# Substitutions in a nanobody against a ubiquitin-like domain

The target, a ubiquitin-like domain-containing protein from Lachnospiraceae (possibly one domain of it): MIVLTICTEYNNGKIDVSVKPEQRIRDVLDILNDNSALTLEVPPEGISVRSWRQKTYVNPYLTFKQAGIRHGDRLTVM

The starting nanobody: EVQLVESGGGLVKPGGSLRLSCAASGFTISNIEMAWFRQAPGKEREFVSKIDPSDDIDYADSVKGRFTISRDNAKNSLYLQMNSLRAEDTAVYYCARIITASGSELAIWGQGTLVTVSS

Folding the sequences together gives this model.
């Protein structure tokens, strides 16, 4: 289990969330949105995810492990 | 905006009591799974207590009989009454919303409130 901070700049969303490294980034974002925990205001195919530590965009169809996301990382969704 | 804000932490002597509060905003806590976890320095975050959507309650063995979880739907707040505190209860206490979907479980965390139990 790893803990991440996930931010959305367009509505100032910010949450700390525990995820499993084996979960796909996109699946977690959909669950958060479907449960009103983080509001996504872009179409699903238009989602961009940026890692603060890696200073780059990550492919949201990868798992957190495949994308090299670590405990304590901050991601911005746009 | 979804937020969980814990309060009520502080310094207390062994045997003392504290009441933690968690104010939720951006969602309604009724009919959802809420929990308290804690994290001592250098340790992993550990389960303390939870209340499920049907108001069934569970406690870690280490706190049973001393801690009581509750929620106040009118105030949209979760509480943890902690009695008979011990030095090993020293930790940052986190309020969490638990989301279970399609075999996956996520925890959304507050920022934490520090509880120190010390002579």
């Amino acid at each position: 289990m790893i803990v991440l901070t996930i931010c959305t700049e367009y509505n100032n969303g910010k949450i700390d969330v525990s995820v499993k490294p084996e979960q796909r980034i996109r699946d977690v974002l959909d669950i958060l949105n479907d449960n009103s925990a983080l509001t996504l205001e872009v179409p699903p195919e238009g989602i961009s995810v940026r890692s603060w530590r890696q200073k780059t965009y990550v492919n949201p169809y990868l798992t957190f492990k495949q994308a090299g996301i670590r405990h304590g990382d901050r991601l911005t969704v746009m | 905006e979804v937020q969980l804000v814990e309060s009520g932490g502080g310094l207390v002597k062994p045997g003392g009591s504290l009441r933690l509060s968690c104010a939720a905003s951006g969602f309604t806590i009724s009919n959802i799974e809420m929990a308290w976890f804690r994290q001592a320095p250098g340790k992993e975050r550990e389960f303390v207590s939870k209340i499920d959507p049907s108001d069934d309650i569970d406690y870690a063995d280490s706190v049973k009989g001393r801690f009581t979880i509750s929620r106040d739907n009118a105030k949209n707040s979760l509480y943890l009454q902690m009695n008979s505190l011990r030095a090993e209860d020293t930790a940052v206490y986190y309020c969490a919303r638990i989301i279970t979907a399609s075999g996956s479980e996520l925890a959304i965390w507050g920022q934490g409130t520090l509880v120190t139990v010390s002579s």

The site spans target strand residues including Ile15 to Ser18, helix residues including Val28, Ile31, Leu32 and Asn35, and nearby loops. Numbering is sequential along each chain and follows no antibody scheme. All structures here are computed, and every verdict on binding comes from a prediction rather than a measurement.

Each variant is made from and compared with the working design, the best so far.

## 1. R97H

Q: In the binder's CDR3 loop, Arg97 touches target Asn35 and hydrogen-bonds to its backbone. What does R97H do?

A: Computed binding goes down sharply, and no reliable pose emerges. Histidine may be too short to reach that backbone.

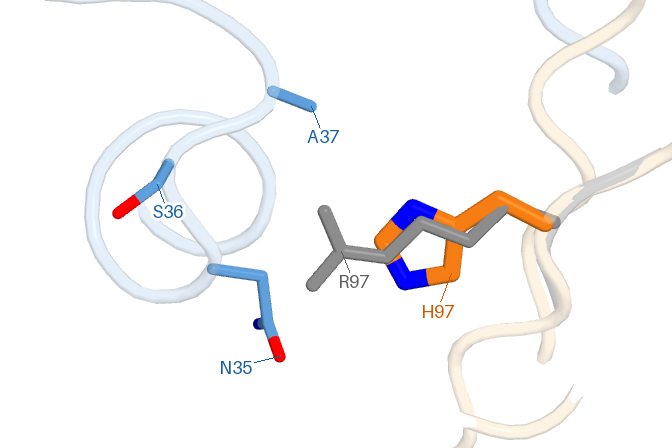
R97H near target Asn35, with the old side chain gray, the new one orange and target residues blue. Throughout, dashed lines are the polar contacts of just the one model drawn; the discussion ignores those that don't recur across predictions.

## 2. L106V

Q: Binder Leu106 rests against target Val19, Val28, Ile31 and Leu32. How does L106V fare?

A: Predicted affinity falls steeply, leaving the pose uncertain. In this setting, the shorter valine probably covers too little of the hydrophobic patch.

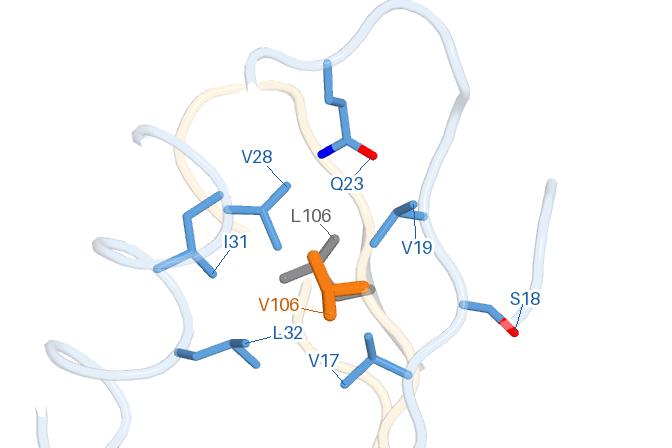
L106V beside target Val19, Val28, Ile31 and Leu32.

## 3. A101S

Q: Binder Ala101 touches target Ile31. What if A101S adds a hydroxyl?

A: The substitution is predicted to be neutral and is not kept. Serine only grazes Ile31, suggesting that this contact contributes little.

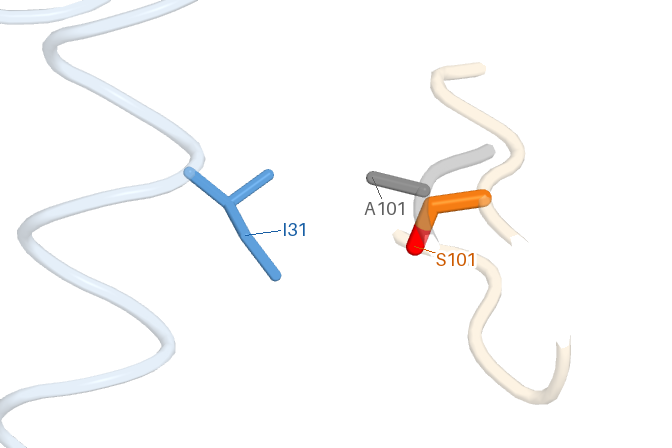
A101S beside target Ile31.

## 4. A101S/L106V

Q: Binder Ala101 and Leu106 both meet the target patch around Ile31. What happens with A101S/L106V?

A: The pair scores far below the working design, with no dependable pose. Valine is the likely cause, given the two single variants.

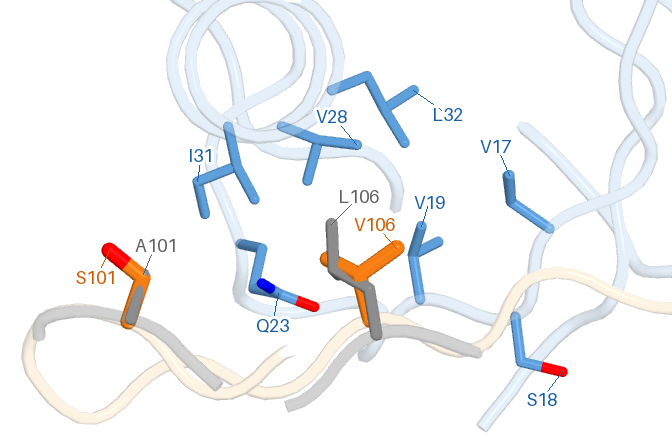
A101S/L106V near target Val28, Ile31 and Leu32.

## 5. L106N

Q: What follows when L106N puts an amide where binder Leu106 meets the target's hydrophobic patch?

A: The variant is predicted to bind far more weakly and cannot be placed reliably. Asparagine is near leucine in size, so its polarity is probably at fault.

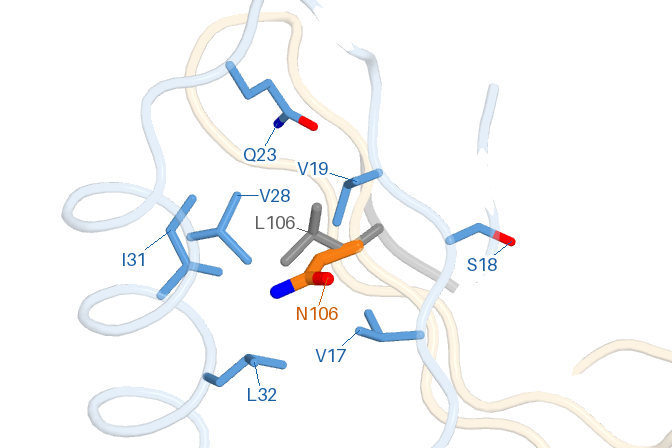
L106N laid onto the working design's pose, near target Val28, Ile31 and Leu32.

## 6. S104Q/L106V

Q: Binder Ser104 hydrogen-bonds to target Gln23, while Leu106 covers the hydrophobic patch. What does S104Q/L106V do?

A: Computed binding goes up, and this becomes the working design. Gln104 keeps the Gln23 bond and reaches target Ile31, while Val106 touches target Val28 and Ile31. Binder Ile99 also meets Ile31, and the backbone of binder Glu105 bonds to Gln23. Since L106V alone is strongly deleterious in the predictions, glutamine appears to compensate, perhaps by bracing the loop.

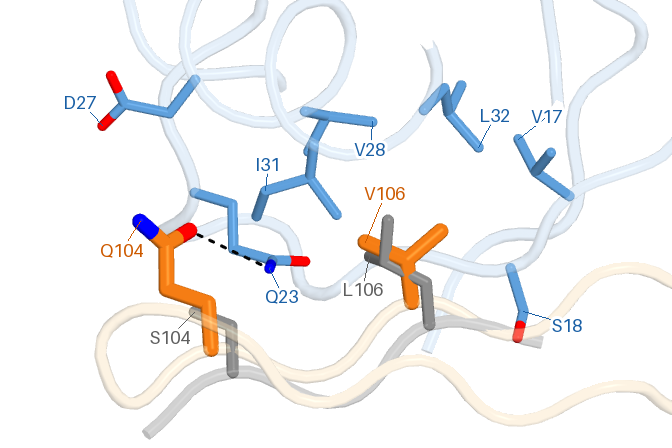
S104Q/L106V near target Gln23, Val28 and Ile31.

## 7. I32L/A101S

Q: Binder Ile32, in CDR1, has no steady target contact, and Ala101 touches target Ile31. How does I32L/A101S fare?

A: Predicted affinity rises, and both substitutions are carried forward. Binder Leu32 gains no steady contact and Ser101 still touches Ile31, so the contacts do not explain the gain.

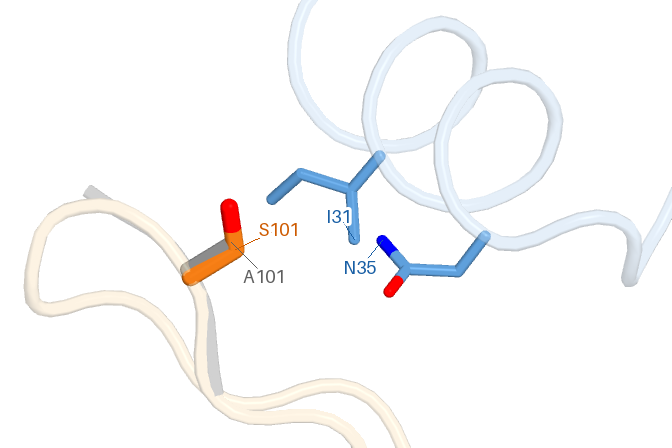
A101S near target Ile31 and Asn35.

## 8. A107I

Q: Binder Ala107 shares a backbone hydrogen bond with target Ser18. What is the effect of A107I?

A: It is predicted to be beneficial and joins the working design. Ile107 retains the bond and reaches target Met1, while binder Val106 shifts from target Leu32 toward Val17. The added nonpolar contact probably helps.

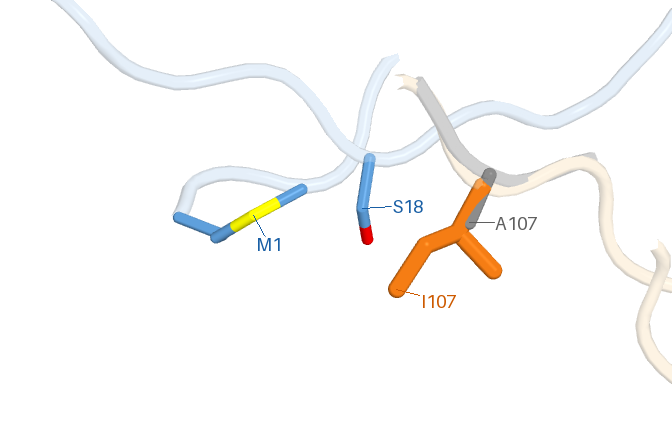
A107I beside target Met1 and Ser18.

## 9. I107N

Q: Binder Ile107 now touches target Met1 and bonds to Ser18. What about I107N?

A: Computed binding goes down. The backbone bond survives, but the Met1 contact disappears and binder Val106 shifts back, supporting a role for a sizeable nonpolar side chain.

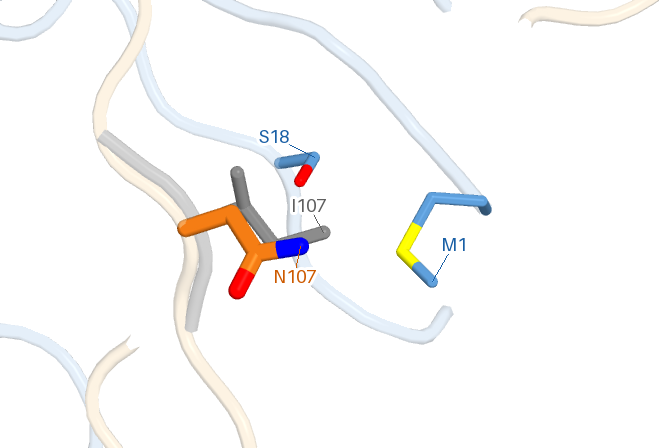
I107N beside target Met1 and Ser18.

## 10. I108K

Q: Binder Ile108 lies against target Leu32 and Ala37. What does I108K do?

A: It is predicted to be strongly deleterious, and no trustworthy pose results. Burying a charge against these nonpolar residues is probably costly.

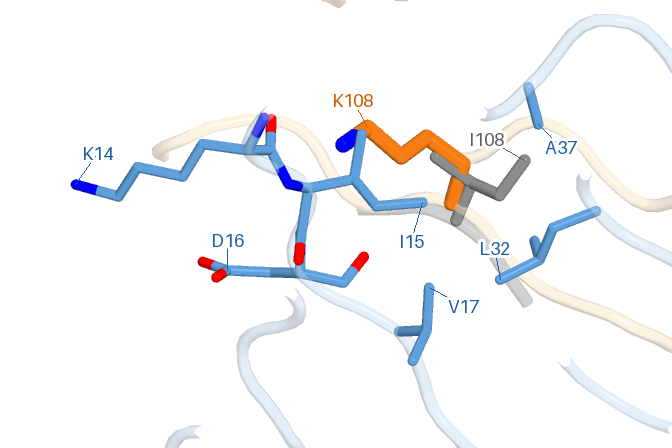
I108K laid onto the working design's pose, near target Ile15, Leu32 and Ala37.

## 11. S30R

Q: Binder Ser30, in CDR1, makes no lasting target contact. Does S30R matter?

A: The variant scores about level with the working design and is set aside. Arginine finds no steady partner either, presumably because it lies outside the interface.

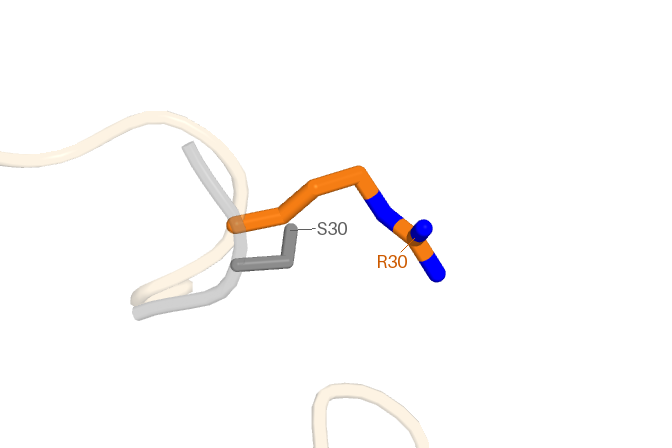
S30R, with no target residue close enough to draw.

## 12. I99T

Q: Binder Ile99 leans on target Asn35. How does I99T fare?

A: Predicted affinity falls sharply. Threonine still touches Asn35, and binder Arg97 gains a hydrogen bond to it, but binder Val2 loses target Ile15. Reduced hydrophobic bulk may matter, though the contacts hardly explain so large a drop.

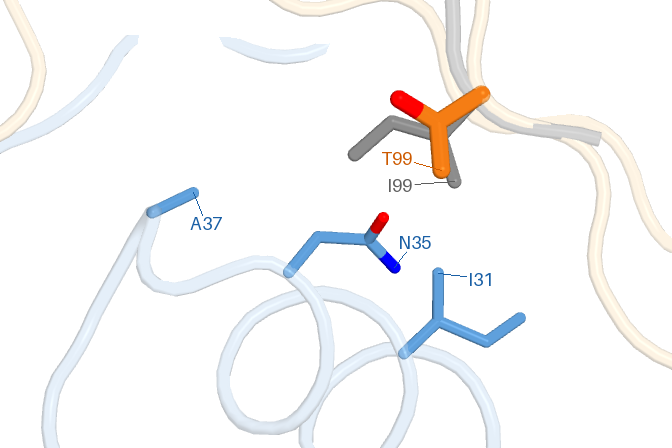
I99T near target Ile31, Asn35 and Ala37.

## 13. I99Q

Q: What if I99Q replaces the same isoleucine beside target Asn35?

A: This scores far below the working design, although glutamine touches target Ile31 and Asn35 and hydrogen-bonds to the latter. Both polar replacements may cost more to strip of water than their contacts repay.

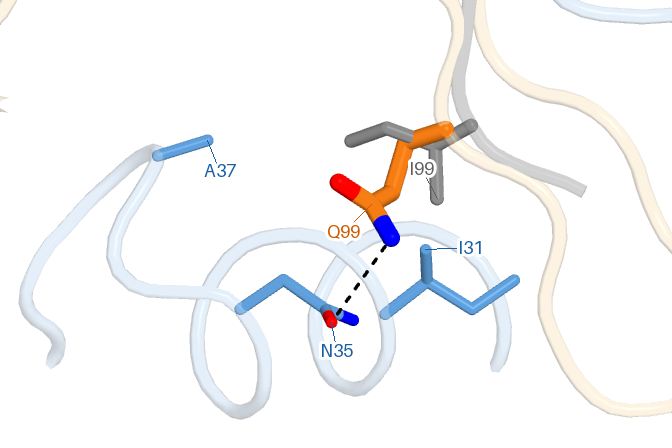
I99Q near target Ile31, Asn35 and Ala37.

## 14. Q104Y

Q: Binder Gln104 bonds to target Gln23 and touches Ile31. What comes of Q104Y?

A: The variant is predicted to bind more weakly. Tyrosine makes broader contact and hydrogen-bonds to target Asp27 and the Arg24 backbone. However, its Gln23 bond is gone and binder Val106 loses target Val17 and Ile31, suggesting that the ring displaces the loop.

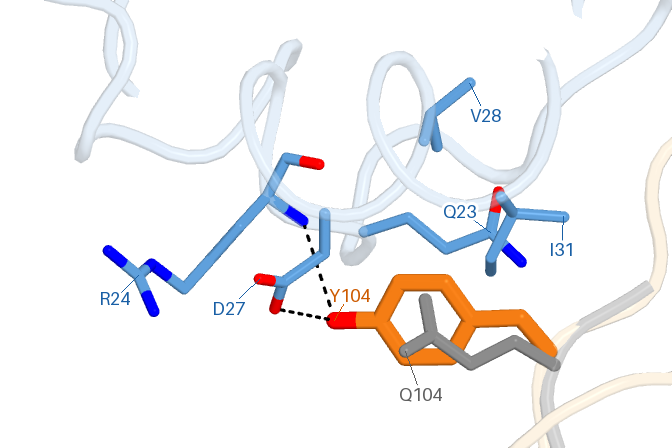
Q104Y near target Gln23, Arg24, Asp27 and Ile31.

## 15. Q104L/V106I

Q: Binder Gln104 bonds to target Gln23, and Val106 touches target Val17, Val28 and Ile31. How does Q104L/V106I compare?

A: Computed binding goes down. Ile106 adds target Leu32, but Leu104 touches Gln23 without hydrogen-bonding. The missing bond may be responsible, though neither substitution is tested alone.

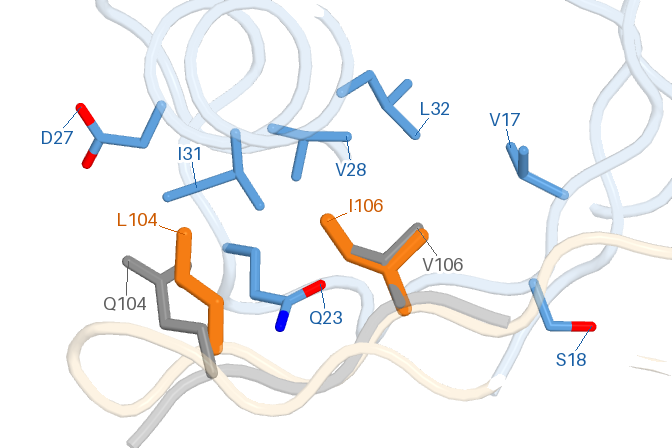
Q104L/V106I near target Gln23, Asp27, Ile31 and Leu32.

## 16. F27Q/V106Y

Q: Binder Phe27, in CDR1, grazes target Ser36, while Val106 occupies the hydrophobic patch. What does F27Q/V106Y do?

A: Predicted affinity falls a long way. Gln27 stays peripheral, while Tyr106 bonds to target Gln23 and loses Val17. Binder Glu105 gives up its Gln23 bond, and Gln104 leaves target Ile31. Crowding by tyrosine is plausible, but F27Q may contribute.

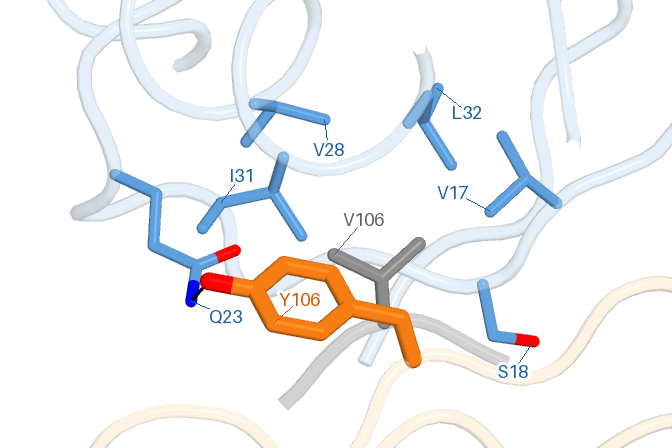
V106Y near target Val17, Gln23, Val28 and Ile31.

## 17. R97E/V106P

Q: Binder Arg97 bonds to the target's Asn35 backbone, and Val106 meets target Val17, Val28 and Ile31. What happens with R97E/V106P?

A: The pair is predicted to be highly deleterious, with no credible pose. Glutamate cannot donate arginine's hydrogen bond, and proline may distort the loop; either could be responsible.

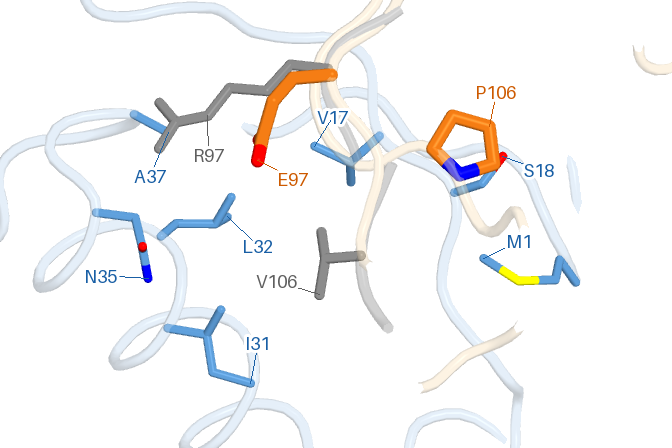
R97E/V106P laid onto the working design's pose, near target Val17, Ile31 and Asn35.

## 18. R97A/I108Y

Q: Binder Arg97 bonds to target Asn35, and Ile108 touches target Leu32 and Ala37. How does R97A/I108Y fare?

A: It scores below the working design. Ala97 has no steady contact, Tyr108 trades Leu32 for target Ile15, and binder Val2 loses Ile15. These losses seem to outweigh gains such as a bond from binder Gln104 to target Asp27, though the two substitutions cannot be separated.

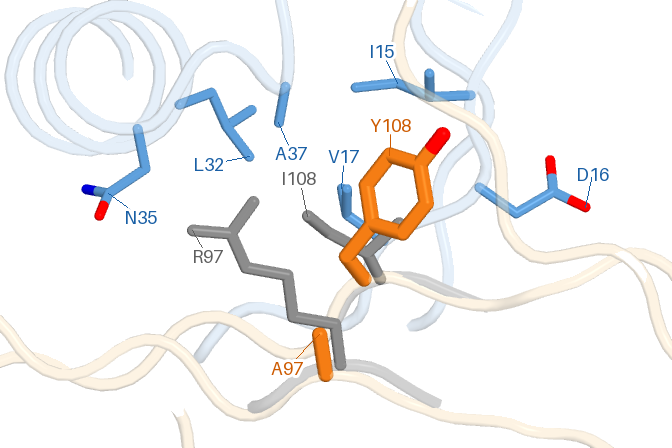
R97A/I108Y near target Ile15, Leu32, Asn35 and Ala37.

## What this target wants

The best design carries I32L/A101S/S104Q/L106V/A107I and is predicted to bind far more tightly than the start, with a confidently modelled interface: EVQLVESGGGLVKPGGSLRLSCAASGFTISNLEMAWFRQAPGKEREFVSKIDPSDDIDYADSVKGRFTISRDNAKNSLYLQMNSLRAEDTAVYYCARIITSSGQEVIIWGQGTLVTVSS

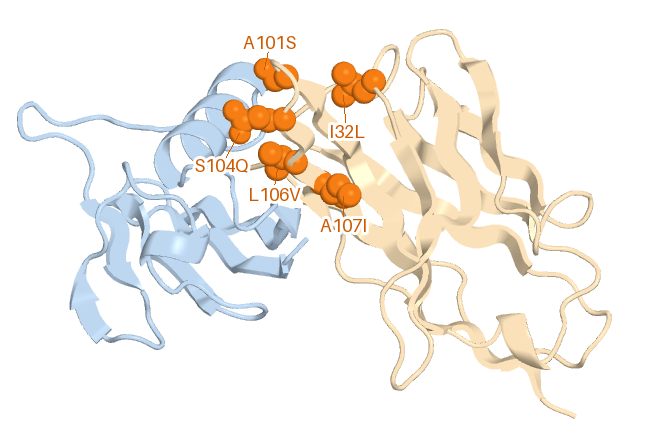
The final complex, with the target pale blue, the binder pale orange and substituted side chains as orange spheres.

The predictions favor a binder that pairs with the target's strand while covering the neighboring helix. Binder Ile107 and framework Trp109 make backbone hydrogen bonds to target Ser18 and Asp16, respectively, and a sizeable nonpolar side chain at 107 also reaches target Met1.

On the helix side, they favor isoleucine at binder positions 99 and 108 and an aliphatic residue at 106, where valine succeeds only alongside Gln104. Two polar links accompany these: binder Gln104 to target Gln23, and binder Arg97 to the target's Asn35 backbone.

They disfavor polar or charged replacements at binder positions 99, 106, 107 and 108, the loss of Arg97, and tyrosine at 104 and possibly 106. Extra contacts alone do not ensure higher predicted affinity.